Mutating a nanobody against a Bradyrhizobium TetR/AcrR family protein

The target was a TetR/AcrR family transcriptional regulator C-terminal domain-containing protein from Bradyrhizobium.

Target sequence: MFRKYRFRDRLEALIRRHLEVFVSDTDLCRLFIAEVRGASDYEGSAIREMNRRYTSVLIRIVKDAVKTGEVRPDVNPKLLRDVLFGAIEHLAWRYVNGRGQLRVAQTARELAAMLAIGICVDG

Starting nanobody, numbered sequentially along the chain: QVQLQESGGGTVQPGGSLKLSCSAAPESIDDIDGMGWFRQAPGQEREFVAGIEWLFGSTYYADSVKGRFTISRDNAMNAVYLQMNSVKAEDTAVYYCAAFNIVLSTFREENFDYWGQGTQVTVSS

Computed backbone of the complex, before any changes:
Amino acid sequence: MFRKYRFRDRLEALIRRHLEVFVSDTDLCRLFIAEVRGASDYEGSAIREMNRRYTSVLIRIVKDAVKTGEVRPDVNPKLLRDVLFGAIEHLAWRYVNGRGQLRVAQTARELAAMLAIGICVDG
Amino acid sequence: QVQLQESGGGTVQPGGSLKLSCSAAPESIDDIDGMGWFRQAPGQEREFVAGIEWLFGSTYYADSVKGRFTISRDNAMNAVYLQMNSVKAEDTAVYYCAAFNIVLSTFREENFDYWGQGTQVTVSS
């Protein structure tokens, strides 16, 4: 069985969807950020579930890429998730608060490429 | 390996309604990040109809079916449904359930990893 999508393409798609959702639903963006930062344990059980699903998707993308030899086996997927959450949160927060533009597709492509150079076997 | 099973196809009169369903085996569900429907009429290219993705629950529709068709997911059953209302002769086609295991925002045929065998929908008097 062959894999028709490379790790970088899958990572870019995940980042792009994340950014697309945040720019289209600013209330969800604020709730997601609050849940990630641990602002309330009683609110956002749906957001906590969404965070869990997101983490599961990322872990699977990394595991698949390790099996195909695209990604080094010493990559920590939870650390990668934390890097992505931090970067995406920072990039989206300015837009959500009315400060400037966010080029969703371009930003996802560039961020995925930057990360792939650091963690893929071929750079 | 994900296997998809469609059901609900058949003959329906113009203006009528039909509900298609698609399910995946329980062992396969962790390999799926969303599902959708494509259709192919005789002499036409296969075209996207509707899709739903798991991560954010977003739904997507081709312009030709917006307002008439509704895609939904049964979270407990690992099943996806296409409710077809106000059907037209132009909706006659083989409908294919399809699934993907990456997060998508573009519903092109090439981005779907798994396909059902198809179910015929015929809109006729």

Nothing was measured experimentally; all structures and binding effects were computational predictions.

The first mutant was L104M/S105N, in CDR3. Binder L104 grazed target R17, and S105 hydrogen-bonded to target E20. The pair was predicted to be deleterious, so the starting design remained the template, the best design so far on which each mutant was built. The mutant could not be placed reliably on the target. Asparagine may have fitted the E20 hydrogen bond less well than the shorter serine, though methionine could also have been responsible.

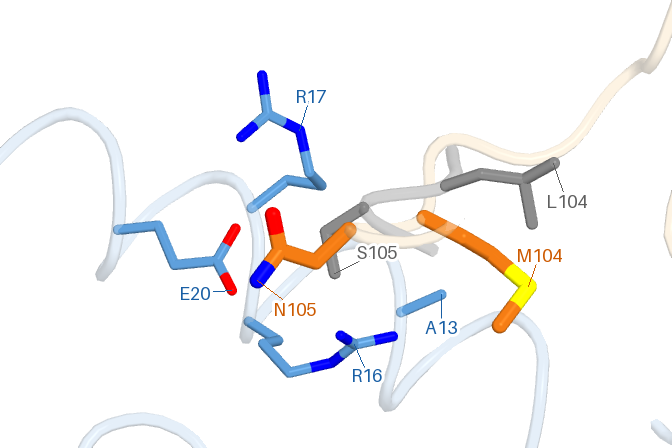
L104M/S105N laid onto the template's pose near target A13, R16, R17 and E20, with old side chains gray, new ones orange and target residues blue. Dashes in these pictures mark polar contacts in a single prediction; the text counts only contacts that most of the models share.

W54Y/S58G changed CDR2, where W54 lightly touched target R53 and S58 hydrogen-bonded to target R17. Computed binding went up, and this became the template. Binder Y54 kept the light contact, G58 only brushed R17, and binder E53 now packed against R17, its salt-bridge partner. Glycine may have let the loop settle around the arginine, but the two mutations were not tested separately.

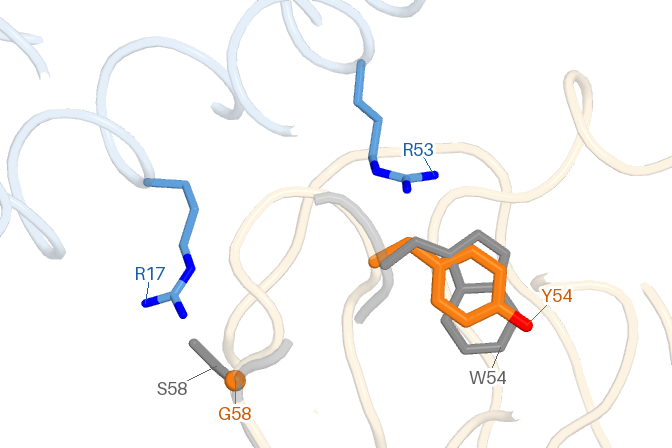
W54Y/S58G with target R17 and R53.

D31Y/G58W put aromatic rings at CDR1 D31, which grazed target R60, and at G58, beside target R17. The mutant was predicted to bind far more weakly and was dropped. No dependable binding mode emerged. Tryptophan may have crowded the space around R17, although the tyrosine's share was unknown.

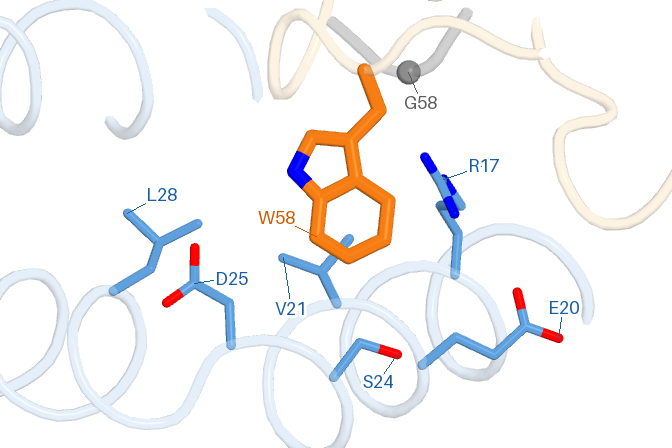
G58W with target R17, E20, V21, S24, D25 and L28.

N101E/N111S altered two CDR3 asparagines: N101 had a backbone hydrogen bond with target R10, and N111 a hydrogen bond to target Y5. It came out far behind in the prediction, with no convincing complex. A backbone bond depends on local loop shape, which the longer, charged glutamate may have disturbed; serine may also have fallen short of Y5.

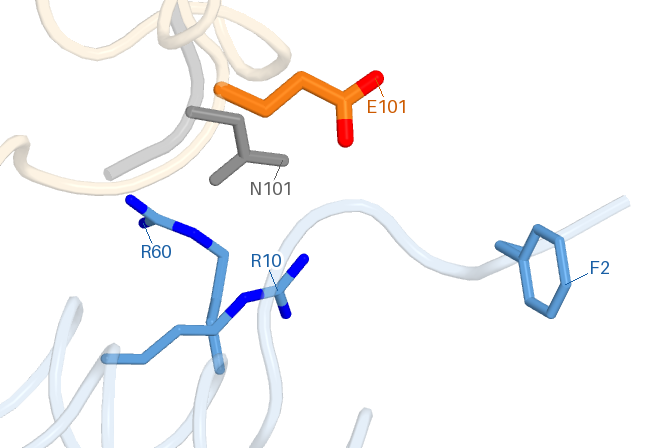
N101E with target F2, R10 and R60.

L104I exchanged a CDR3 leucine, in marginal contact with target R17, for its isomer. Computed binding fell sharply, and the nanobody's placement became uncertain. So faint a contact did not explain the loss. Isoleucine branches closer to the backbone and perhaps strained the loop.

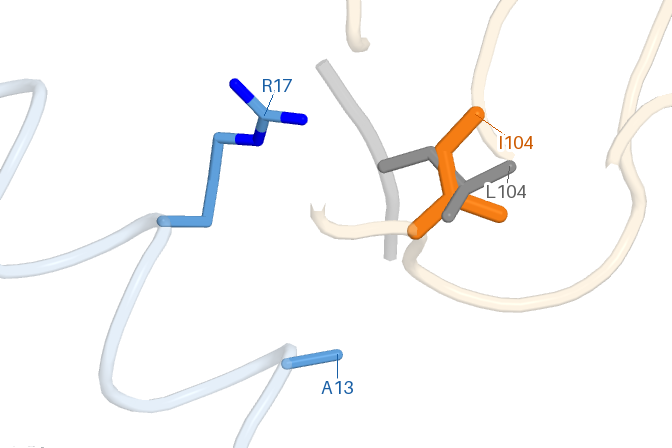
L104I with target A13 and R17.

F100R replaced a CDR3 phenylalanine that had no consistent contact with the target. It was predicted to be strongly deleterious and gave no reliable complex. The effect was presumably indirect: in this template, exchanging an aromatic ring for a positive charge may have unsettled CDR3.

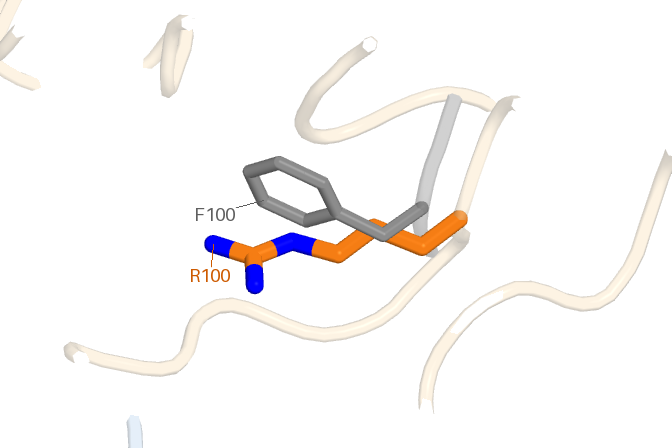
F100R, with no target residue near enough to draw.

E53L/S105K changed two polar contacts. In CDR2, E53 packed against target R17 and formed a salt bridge with it, while CDR3 S105 hydrogen-bonded to target E20. The mutant was expected to be a much weaker binder, and its position on the target was unresolved. Lysine could in principle pair with E20, but removing an acid and adding a base near R17 probably worked against binding.

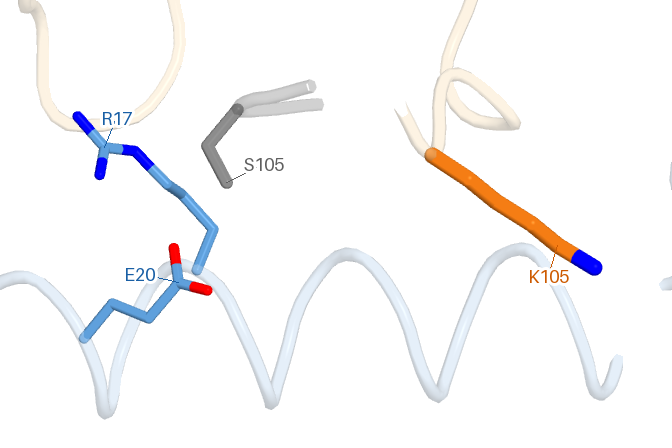
S105K laid onto the template's pose, with target R17 and E20.

F112T removed a CDR3 ring that just reached target K4. It was predicted to be neutral, and the template was kept. T112 made no lasting contact. Elsewhere, binder D33 switched its salt bridge from target R60 to R17, binder D30 paired with target R52, and binder Y60 and N101 lost their hydrogen bonds. The gains and losses may have roughly cancelled.

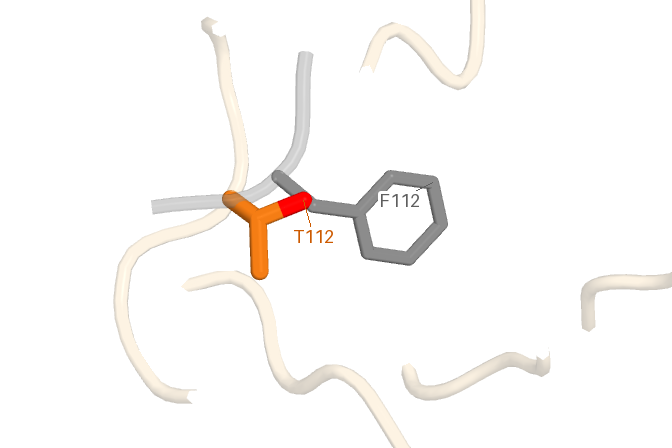
F112T, with no target residue within drawing distance.

Y54H/L55V changed neighbours in CDR2. Binder Y54 skimmed target R53, and L55 rested against target R53 and the target's own Y54. Computed binding went down steeply, leaving no trustworthy view of the new contacts. Histidine may have supported the loop less well than a larger ring, or the β-branched valine may have distorted it.

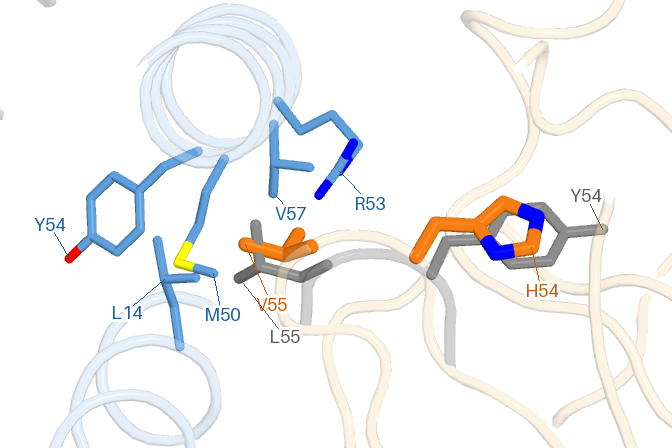
Binder Y54H/L55V with target L14, M50, R53, Y54 and V57.

Next came F56Y/D113T. CDR2 F56 nestled among target R17, H18, V21, M50 and Y54, and CDR3 D113 formed a salt bridge with target K4. The mutant came out level in the prediction and was not adopted. Y56 kept the ring's contacts except target Y54, T113 only brushed the target's N-terminus, and binder N111 gained a backbone hydrogen bond to target Y5. The site apparently accepted either ring, and the K4 salt bridge seemed dispensable in this combination.

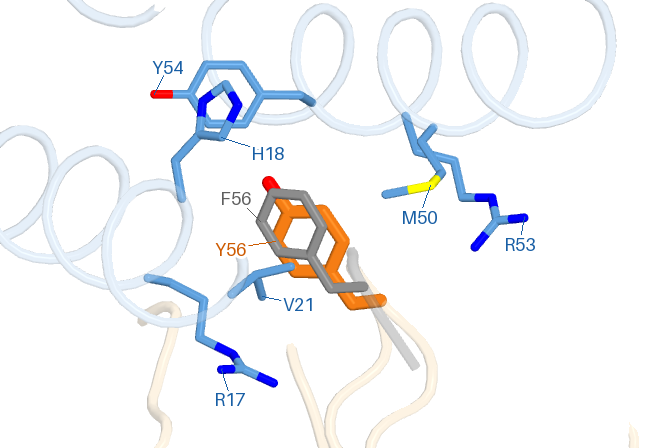
F56Y with target R17, H18, V21, M50, R53 and Y54.

D30Q/F112V changed CDR1 D30, which had a backbone hydrogen bond with target R60, and F112, at the edge of target K4. It was predicted to bind more weakly. Q30 scarcely reached R60, V112 had no persistent contact, and the nanobody shifted, with binder D33 again trading target R60 for R17. Since threonine had been tolerated at 112, D30Q was the likelier cause, though valine was not ruled out.

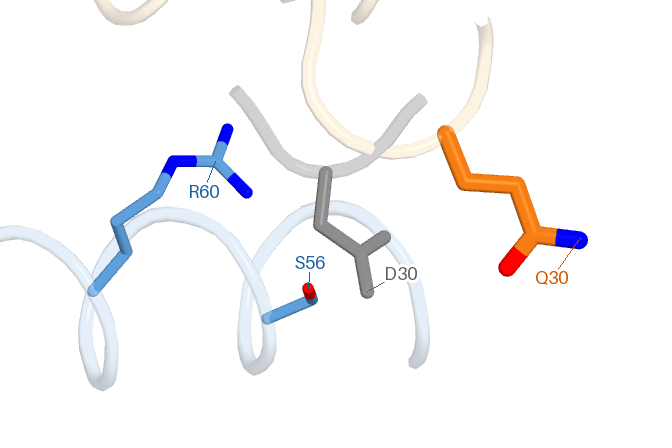
D30Q with target S56 and R60.

N101D turned an amide into an acid at the CDR3 residue that shared a backbone hydrogen bond with target R10. It was predicted to be highly deleterious, and no clear binding mode was found. Both acids tried here had now accompanied large losses, despite nearby target arginines. A carboxylate may have been costly to bury, or unable to donate a hydrogen bond that shaped the loop.

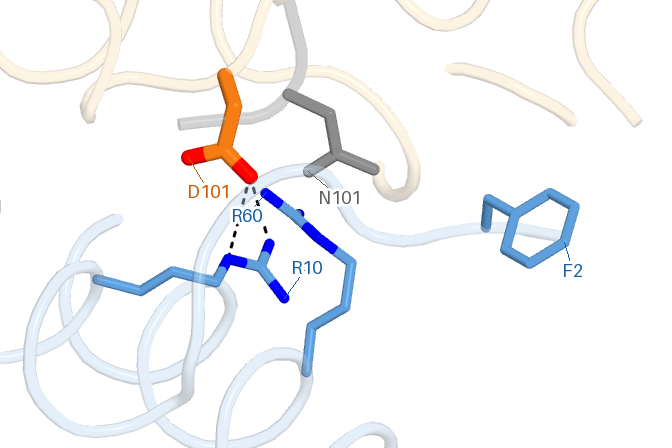
N101D with target F2, R10 and R60.

L55W/F56T enlarged the CDR2 leucine lying against target R53 and Y54, and shrank the phenylalanine held among target R17, H18, V21, M50 and Y54. The mutant fell far behind in the prediction and could not be positioned with confidence. Threonine probably left the aromatic site underfilled, and tryptophan may have been too bulky next to it.

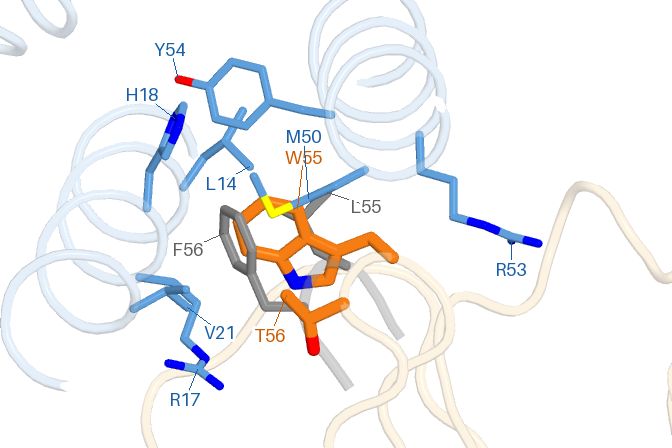
L55W/F56T with target L14, R17, H18, V21, M50, R53 and Y54.

Y114N replaced a tyrosine at the end of CDR3 that had no regular partner on the target. It was predicted to be beneficial and was carried into the template. N114 only grazed target M1, but binder I102 gained packing against target D9, binder D113 against target K4, and binder N111 added a backbone hydrogen bond to target Y5. The smaller side chain may have let CDR3 fit more closely along the target's N-terminal segment.

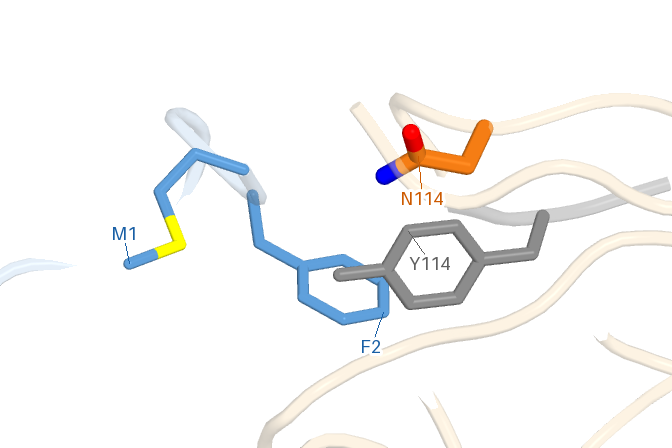
Y114N with target M1 and F2.

I102L/D113R involved two of those CDR3 residues. I102 sat against target Y5, D9, R10 and A13, while D113 lay against target K4 and hydrogen-bonded to its backbone. Computed binding dropped greatly, with no credible complex. Arginine would bring positive charge beside K4 and remove a hydrogen-bond acceptor, and leucine may have matched the isoleucine's site poorly.

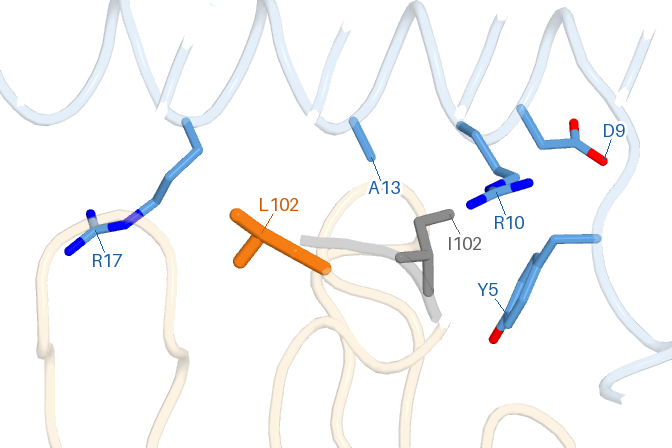
I102L laid onto the template's pose, with target Y5, D9, R10, A13 and R17.

F100R/N111E introduced opposite charges into CDR3. In this template F100 lightly touched target F2, and N111 bonded to target Y5 through both backbone and side-chain hydrogen bonds. The mutant was predicted to bind more tightly and became the template. R100 still grazed F2, E111 kept only the backbone bond, and binder N101 gained packing against target R10, while CDR2 lost some packing. These contacts did not clearly explain the gain. F100R alone had been strongly deleterious in the prediction, so E111 may have balanced its charge, or the intervening Y114N may have made room for it.

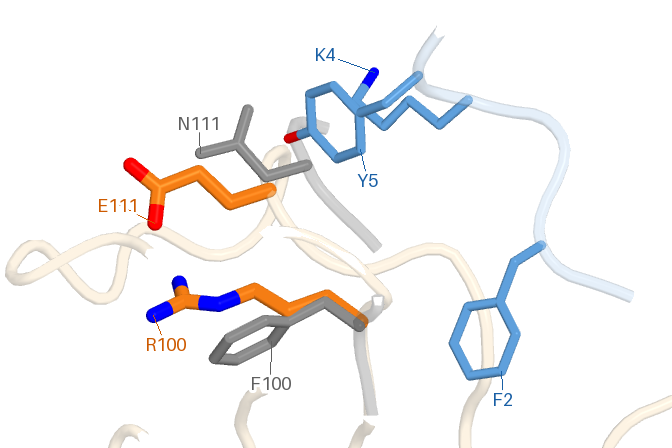
F100R/N111E with target F2, K4 and Y5.

L55S put a small polar residue in place of the CDR2 leucine that leaned on target R53 and Y54. Computed binding was essentially unchanged, and leucine stayed. S55 made only glancing contacts. Binder E53 regained packing against target R17 and binder F56 against target Y54, while CDR1 lost packing against target F2. Neighbours seemed able to compensate, suggesting that the earlier losses involving position 55 were not simply due to removing leucine.

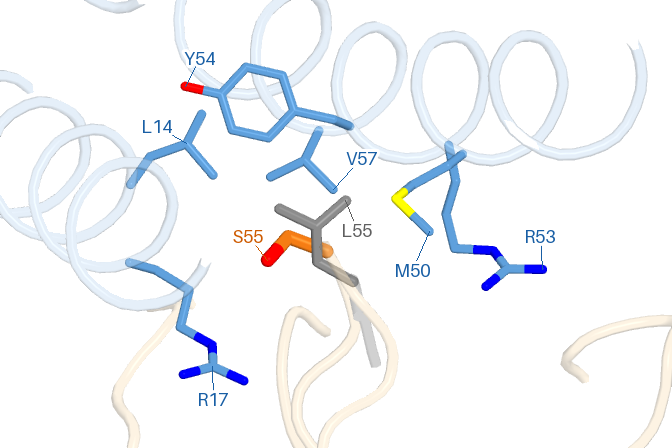
L55S with target L14, R17, M50, R53, Y54 and V57.

D31Q neutralized a CDR1 aspartate that packed against target F2, had a backbone hydrogen bond with target R60 and lay close to target D64. The mutant was expected to be a stronger binder and was adopted. Q31 kept the R60 bond but not the F2 packing, and binder F56 regained contact with target Y54. Relief of repulsion between the two aspartates was the likely reason.

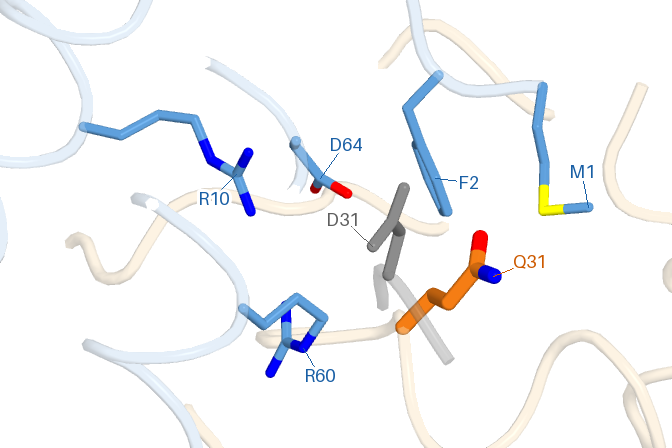
D31Q with target M1, F2, R10, R60 and D64.

The best design overall carried D31Q/W54Y/S58G/F100R/N111E/Y114N. It was predicted to bind far more tightly than the starting nanobody, with a confidently modelled interface.

Final sequence: QVQLQESGGGTVQPGGSLKLSCSAAPESIDQIDGMGWFRQAPGQEREFVAGIEYLFGGTYYADSVKGRFTISRDNAMNAVYLQMNSVKAEDTAVYYCAARNIVLSTFREEEFDNWGQGTQVTVSS

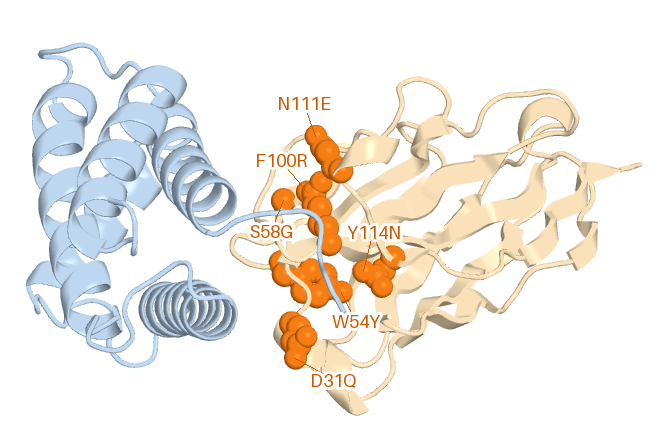
The whole final complex, with the target pale blue, the binder pale orange and side chains that differ from the start as orange spheres.

The predictions favored a binder that met this target's helical arginines with well-placed acids: D33 for target R60, and E53, supported by the Y60 hydroxyl, for target R17. They favored an aromatic ring at binder 56 against target H18, V21 and M50, and retaining the CDR3 run of neutral N101, hydrophobic I102, V103 and L104, and small polar S105, which faced target E20. Binder E110, E111 and D113 held the target's N-terminal segment through hydrogen bonds involving backbone atoms, while binder V2, I32 and several CDR3 residues gathered around target F2.

The predicted gains came around this core: a neutral amide at binder 31 near target D64, asparagine in place of a ring at 114, and the pairs W54Y/S58G and F100R/N111E. Binder 55 tolerated serine, and 112 threonine. The predictions argued against an acid at 101, isoleucine at 104, and arginine at 100 without its accompanying mutations. Less certainly, because they were tried only in pairs, they also disfavored bulk at 58, a small residue at 56, longer side chains at 105, loss of the acid at 30 or 53, and a positive charge at 113.